Researcher: The target is 5-carboxymethyl-2-hydroxymuconate isomerase from Roseobacteraceae: MPHVVIEYAEAHLGEPAITALMQAAYEVCATSGVMQPEDVKVRAIPLRHLLLQGGAESFVHITLSLLAGRTPEQKEGHAIALRTRLTADFPDIDALSIDIRDMDPAAYKNAFGSGERGDRVLV

The starting binder is a nanobody, numbered sequentially along its chain: QVQLQESGGGLVQAGGSLRLSCAASGNIVSTSYNGWYRQAPGKEREFVAAIFAAGLIYYADSVKGRFTISRDNAKNTVYLQMNSLKPEDTAVYYCASKLNRYWGQGTQVTVSS

In silico complex, binder last:
């Protein structure tokens, strides 16, 4: 169950920019072959206060959390794919970083609300 | 470091058209986010339209089908073509560049009924 958490500089990435960034991050995850597209959850957290060096003002940090089981090479390749897409789409971001973290399957559980989904195999 | 100057505002009748221009002092239009925002008296500034470095375009729902954002890289200029103008489009229009890092001083658009 991949969680994509995007922390961003609110003063510089307005609603259309963060919306486009969320969609781009989703697309990289959805086409990766290492996670199920329907399981990917993307959210953005606006940051009002930042202290950055070297005159940097715009900031984006992505934490991707997914169930453990990918190799280090798979995680590095996916982090590079995210960086490649986002630098192409958003060359104006002064500070962009991506971190991929494993979740322990014994400690991560999910549920779905009432509706048509039923039980789902976790990835 | 980058200066932006809007032009093309004015008084127009409802149903009319205007074309706003945003001239940039740096060579940034082809490789940067460029957006248009507007602020009516007593209201918060709101998003109007944006064109991203790769050419992706977004519009606010209130202007879709009536406004068109474009750019001319040779002139380092971004445009907002505003058609079918309504009194509620009356505002000061601002251009922004480099993910809202740089802002112009604004141009007044007044739409009379």
């Amino acid at each position: 169950m991949p969680h994509v958490v995007i922390e961003y500089a609110e003063a510089h990435l307005g609603e259309p920019a963060i919306t486009a960034l969320m969609q781009a991050a989703y697309e990289v995850c959805a086409t990766s072959g290492v996670m199920q597209p329907e399981d990917v959850k993307v959210r953005a957290i606006p940051l009002r206060h930042l202290l950055l060096q070297g005159g940097a003002e715009s900031f984006v940090h992505i934490t991707l959390s997914l169930l453990a089981g990918r190799t280090p090479e798979q995680k590095e390749g996916h982090a590079i794919a995210l960086r490649t897409r986002l630098t192409a789409d958003f060359p104006d971001i002064d500070a962009l970083s991506i971190d991929i973290r494993d979740m322990d399957p014994a400690a991560y559980k999910n549920a779905f609300g009432s509706g048509e989904r039923g039980d789902r195999v976790l990835v | 470091q980058v200066q932006l100057q809007e032009s093309g505002g004015g008084l127009v009748q409802a149903g009319g058209s205007l074309r706003l221009s945003c001239a940039a002092s740096g060579n940034i239009v082809s490789t940067s986010y460029n957006g248009w925002y507007r602020q009516a008296p007593g209201k918060e500034r709101e998003f109007v339209a944006a064109i991203f470095a790769a050419g992706l375009i977004y519009y606010a729902d209130s202007v879709k089908g009536r406004f068109t954002i474009s750019r001319d890289n040779a002139k380092n200029t971004v445009y907002l073509q505003m058609n079918s103008l309504k009194p509620e489009d009356t505002a000061v229009y601002y251009c922004a560049s480099k993910l809202n890092r740089y802002w112009g001083q604004g141009t007044q658009v007044t739409v009379s009924s």

Modeller: All structures and binding effects here are computed, not measured.

Researcher: Does Phe52Tyr/Leu99Ile raise, lower or preserve binding?

Modeller: It sharply lowers predicted binding. The binder's Phe52, in CDR2, rests against target Ala17, Ala20 and Phe90, while Leu99, in CDR3, meets target Leu13, Asp92 and Ile93. The variant has no reliable placement. An added hydroxyl or altered branching could disturb these largely nonpolar contacts, but the effects cannot be separated.

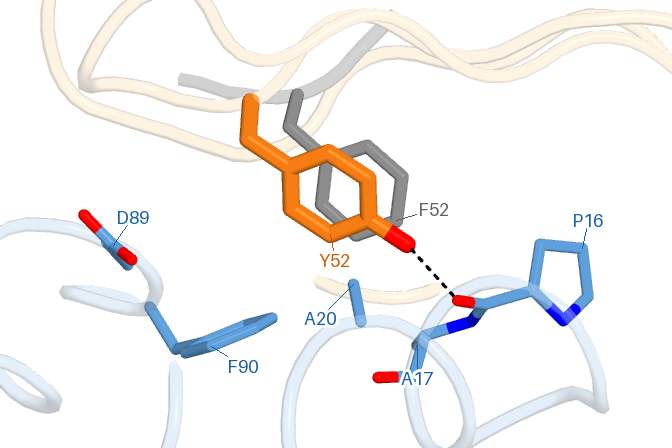
Phe52Tyr near target Ala17, Ala20 and Phe90, with the old side chain gray, the new one orange and target residues blue. Throughout, dashed lines are the polar contacts of just the one model drawn; only those that persist from model to model count as bonds in the text.

Researcher: What does Asn100Tyr do to the strength of the complex?

Modeller: The prediction is that it weakens it. Asn100, in CDR3, only grazes target Ala11 and His12. A bulky ring may fit poorly there, though the variant's position is too uncertain to tell.

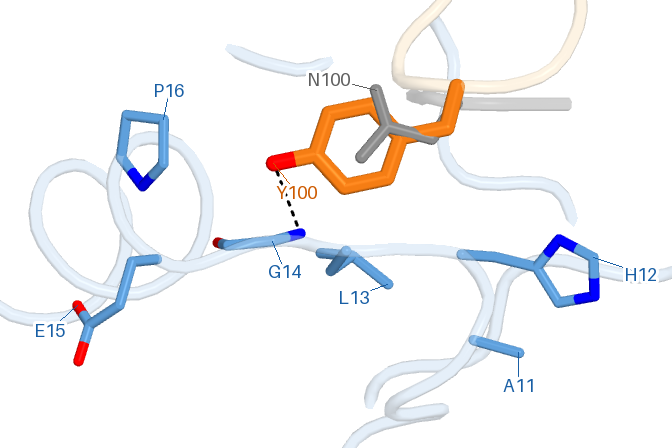
Asn100Tyr near target Ala11, His12 and Leu13.

Researcher: How would binding shift with Tyr33His/Arg101Lys?

Modeller: It would likely weaken. Tyr33, in CDR1, makes a backbone hydrogen bond to target Asp92, and Arg101, in CDR3, forms salt bridges with target Glu57 and Asp94. Lysine keeps the charge but has a narrower charged tip. Without a dependable model, neither mutation can be singled out.

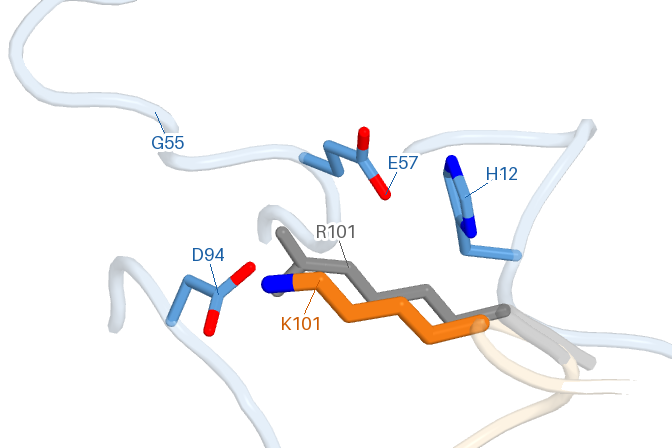
Arg101Lys near target Glu57 and Asp94.

Researcher: Does binding rise after Tyr33Asn/Phe52Tyr?

Modeller: No, it is predicted to fall steeply, and the binding arrangement becomes uncertain. The binder loses a ring beside target Asp92 and again brings a hydroxyl to a nonpolar patch. Phe52Tyr is shared with the first round, making it suspect, but it never appears alone.

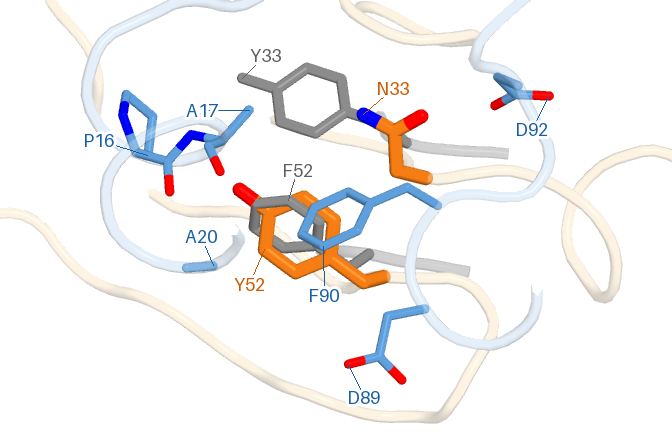
Tyr33Asn/Phe52Tyr near target Ala17, Ala20, Phe90 and Asp92.

Researcher: Would the Tyr58Met variant lose grip on the target?

Modeller: No, its modelled grip tightens greatly, and it becomes the incumbent. Tyr58, in CDR2, lies against target Pro16 and Ala20, whereas methionine meets Pro16 and Thr19. A flexible, nonpolar chain may follow this helix better than a rigid ring. Elsewhere, the binder's Asn100 gains a backbone-to-backbone hydrogen bond with target His12, suggesting that the wider interface settles too.

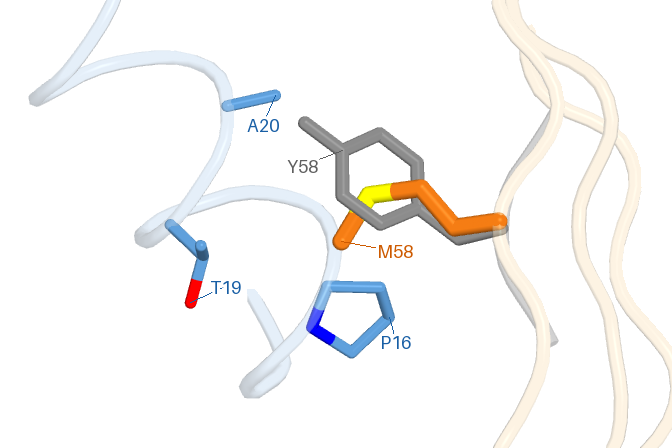
Tyr58Met near target Pro16, Thr19 and Ala20.

Researcher: With Met58 carried forward, does Tyr33Lys/Asn100Tyr raise, lower or preserve binding?

Modeller: It lowers computed binding considerably. In the incumbent, Tyr33 touches target Pro16 besides bonding to Asp92, and Asn100 sits against target His12. The variant cannot be placed with confidence. Asn100Tyr is already unfavorable alone in the starting design, so the lysine's share is unclear.

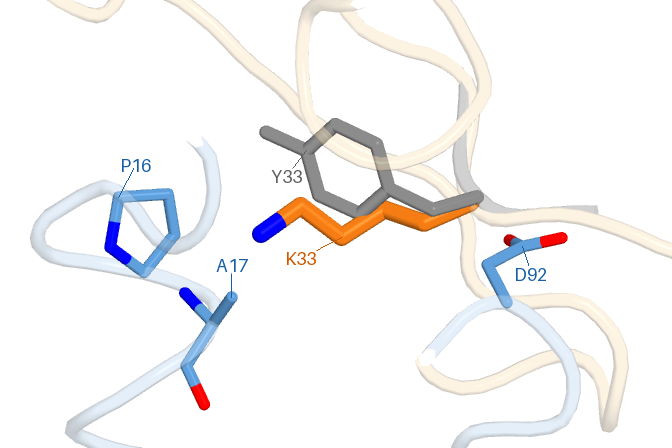
Tyr33Lys near target Pro16, Ala17 and Asp92, with the variant laid onto the earlier design's pose.

Researcher: What does Asn100Gly do to the complex?

Modeller: It weakens it greatly in the prediction, leaving no trustworthy arrangement. Glycine could in principle keep the backbone bond to target His12, but it has no side chain to rest there and may make CDR3 too flexible.

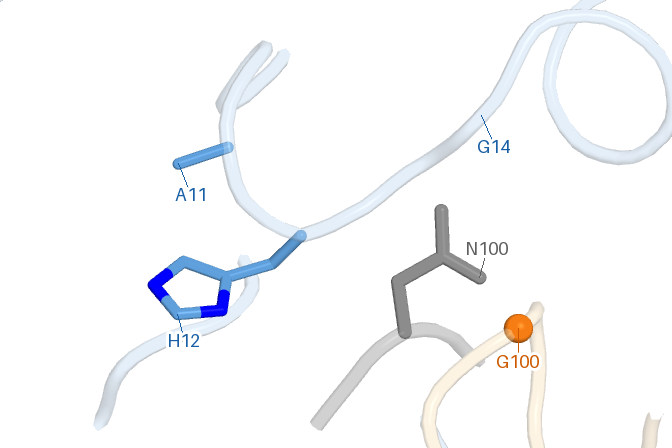
Asn100Gly near target Ala11, His12 and Gly14.

Researcher: How would binding shift with Ser32Phe?

Modeller: It would probably not shift, so the incumbent stays. Ser32, in CDR1, trades its hydrogen bond to target Asp92 for a ring lying against that residue. The binder's Leu99 gains contact with target Ile93, while Asn100 loses its backbone bond to target His12. These changes may roughly cancel.

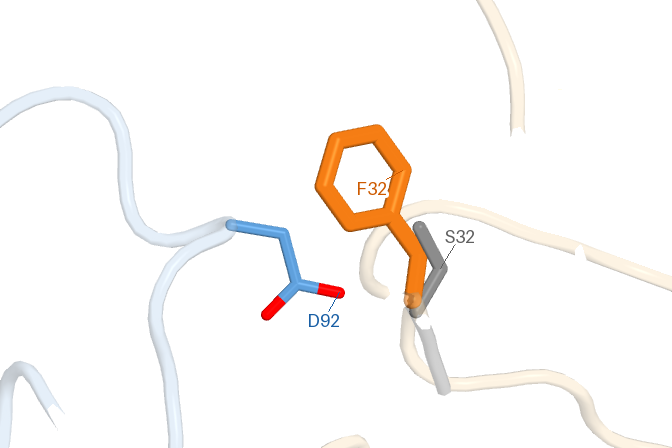
Ser32Phe near target Asp92.

Researcher: Does binding rise after Asn100Ser?

Modeller: No, the predicted fall is large. Serine hydrogen-bonds to the backbone of target Ala11, but gives up asparagine's backbone bond and close contact with target His12. Together with glycine, this suggests that a very small residue covers too little surface here.

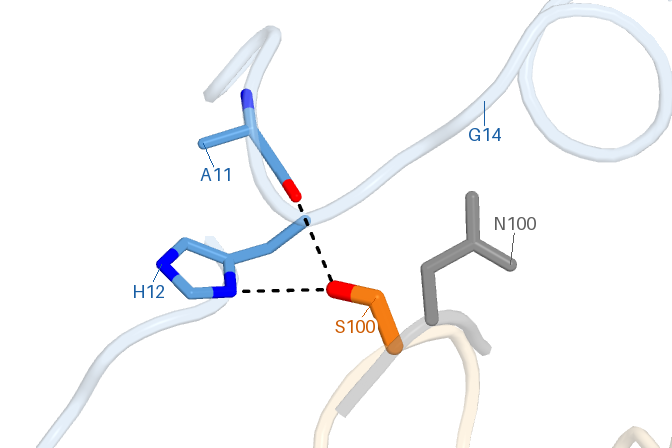
Asn100Ser near target Ala11, His12 and Gly14.

Researcher: Would the Lys98Arg variant lose grip?

Modeller: Yes, its grip is expected to loosen. In the incumbent, Lys98 of CDR3 lies against target Asp92 and forms a salt bridge with it, while arginine scarcely reaches it. The binder's Ser32 and Asn100 also lose their bonds to target Asp92 and His12, although Leu99 picks up target Ile93. Shape seems to matter as well as charge.

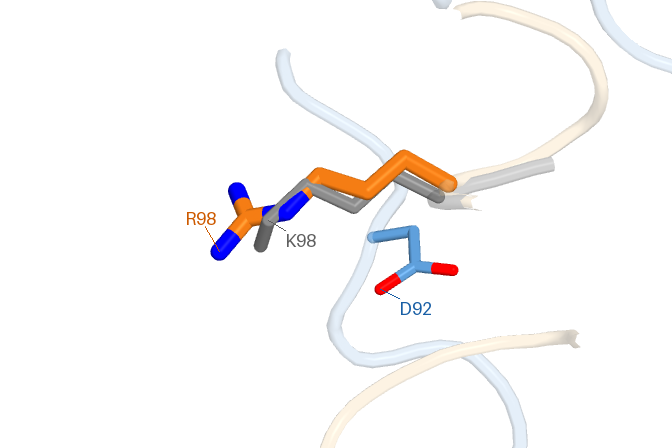
Lys98Arg near target Asp92.

Researcher: Does Ser32Asn/Phe52Trp raise, lower or preserve binding?

Modeller: It lowers predicted binding sharply, with no convincing placement. In the incumbent, Phe52 fits against target Pro16, Ala17, Ala20 and Phe90, where tryptophan may be too large. Asparagine could also upset Ser32's bond to target Asp92, so either may be responsible.

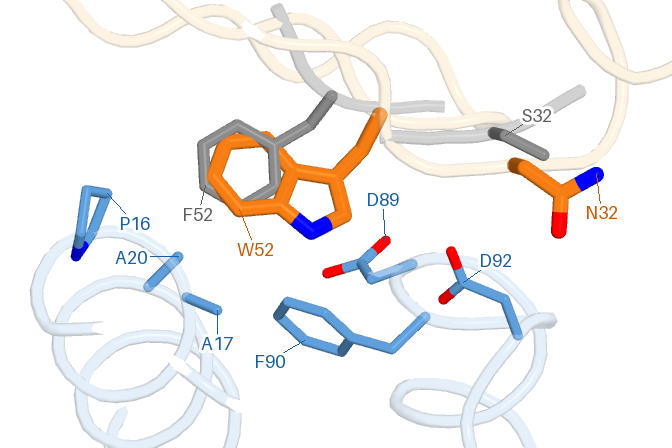
Ser32Asn/Phe52Trp near target Ala17, Ala20, Phe90 and Asp92.

Researcher: What does Ser32Ile do to the complex?

Modeller: It weakens the modelled complex a great deal. Isoleucine touches target Pro91 instead of bonding to Asp92. As with phenylalanine, the binder's Leu99 gains target Ile93 and Asn100 loses its backbone bond, but now Tyr33's bond to target Asp92 goes too. Branching close to the backbone may displace CDR1.

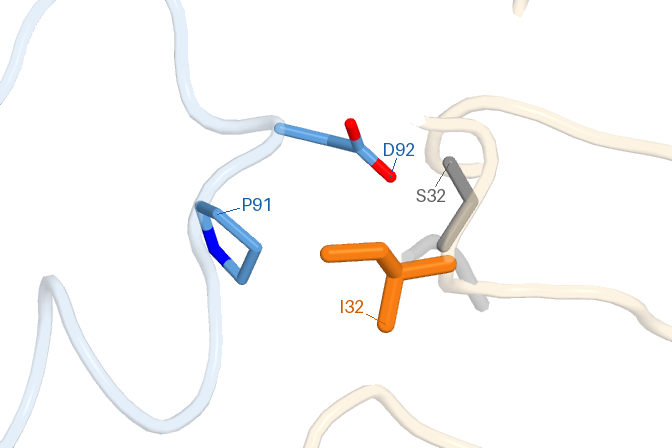
Ser32Ile near target Pro91 and Asp92.

Researcher: How would binding shift with Leu99His?

Modeller: It would likely weaken greatly. Histidine keeps leucine's contact with target Leu13 and hydrogen-bonds to Asp92, and the binder's Lys98 gains a salt bridge to target Asp94. However, Ser32 and Asn100 of the binder lose their hydrogen bonds. A small polar ring may suit this partly greasy spot poorly.

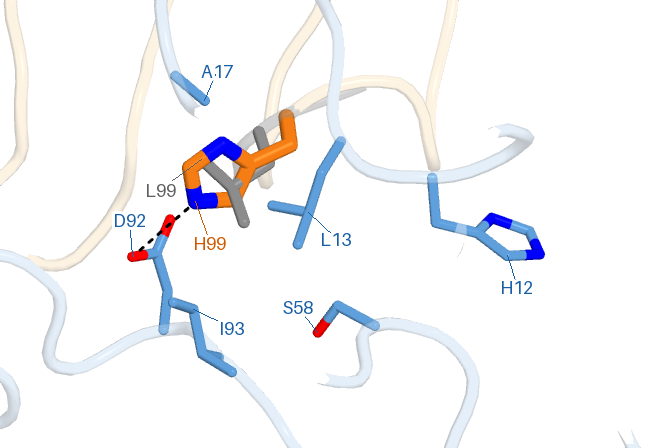
Leu99His near target Leu13, Asp92 and Ile93.

Researcher: Does binding rise after Ser32Gln/Phe52Met?

Modeller: No, it is computed to fall steeply, and the variant's position is unresolved. Glutamine lengthens the polar side chain facing target Asp92, and methionine removes the flat ring beside target Ala17, Ala20 and Phe90. Their separate effects are unknown.

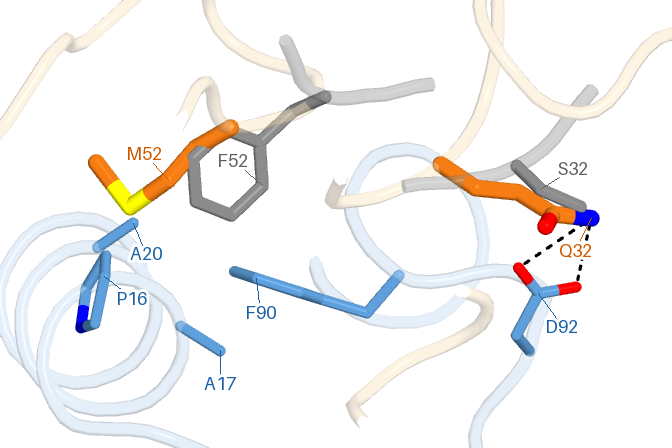
Ser32Gln/Phe52Met near target Ala17, Ala20, Phe90 and Asp92.

Researcher: Would the Leu99Tyr variant lose grip?

Modeller: No, its predicted grip tightens, making it the incumbent. Tyrosine keeps leucine's contacts with target Leu13 and Asp92 and extends to Ala17, Phe90 and Ile93. The binder's Asn100 also gains a hydrogen bond to the backbone of target Ala11. This larger ring seems to fill nonpolar space that leucine and histidine leave open.

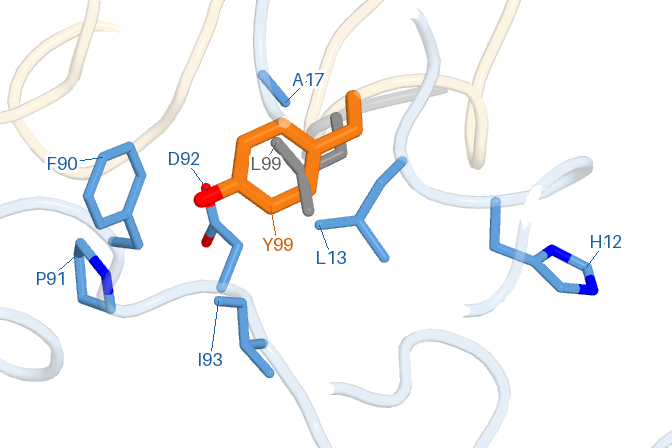
Leu99Tyr near target Leu13, Ala17, Phe90, Asp92 and Ile93.

Researcher: With Met58 and Tyr99 in place, does Asn100Leu/Arg101Lys raise, lower or preserve binding?

Modeller: It raises predicted binding and becomes the incumbent. Leu100 exchanges asparagine's hydrogen bonds for nonpolar contact with target His12 and Leu13. Lys101 keeps the salt bridge to target Glu57, while the one to target Asp94 passes to the binder's Lys98, which leaves target Asp92. The binder's Tyr99 replaces Ser32 in hydrogen-bonding to that aspartate, and its Ala54 reaches target Asp89. The gain may reflect this whole rearrangement, and neither mutation can take sole credit.

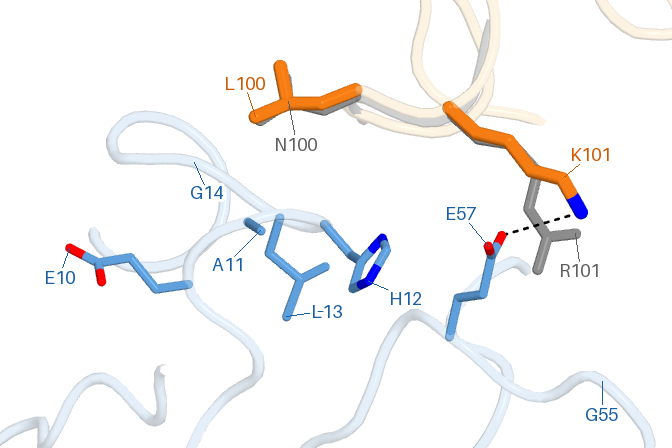
Asn100Leu/Arg101Lys near target His12, Leu13 and Glu57.

Researcher: Which design is best overall?

Modeller: The one carrying Tyr58Met/Leu99Tyr/Asn100Leu/Arg101Lys, which has a confidently modelled interface and is predicted to bind far better than the start: QVQLQESGGGLVQAGGSLRLSCAASGNIVSTSYNGWYRQAPGKEREFVAAIFAAGLIMYADSVKGRFTISRDNAKNTVYLQMNSLKPEDTAVYYCASKYLKYWGQGTQVTVSS

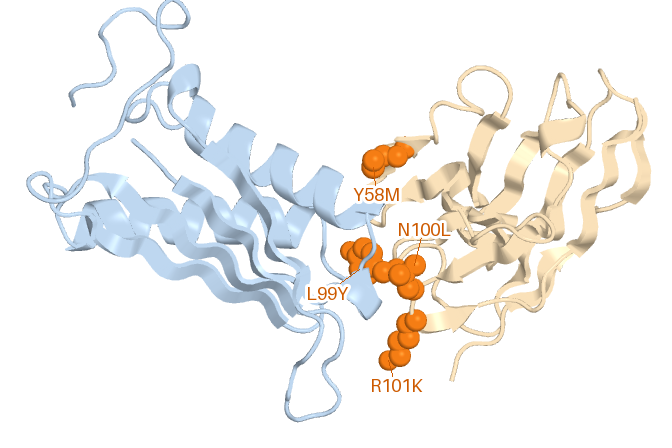
The whole final complex, with the target pale blue, the binder pale orange and side chains that differ from the start as orange spheres.

Researcher: What does this target want from a binder?

Modeller: The predictions favor nonpolar cover over target Leu13, Pro16, Ala17, Thr19, Ala20, Phe90 and Ile93. On the binder, that means flexible methionine at 58 and a large aromatic, tyrosine, at 99, supported by framework Phe47 and by Phe52. Binder position 100 seems to suit a medium-sized side chain against target His12, either asparagine or, alongside Lys101, leucine.

They also favor positive charges at binder positions 98 and 101, facing target Asp94 and Glu57, and hydrogen bonds to target Asp92 from Tyr99 and the backbone of Tyr33. Position 32 tolerates serine or phenylalanine.

The binder choices they disfavor are isoleucine at 32, arginine at 98, histidine at 99, and glycine, serine or tyrosine at 100. Every variant replacing Tyr33 or Phe52 also fares worse, though always with a second mutation, so keeping those rings is a more tentative preference.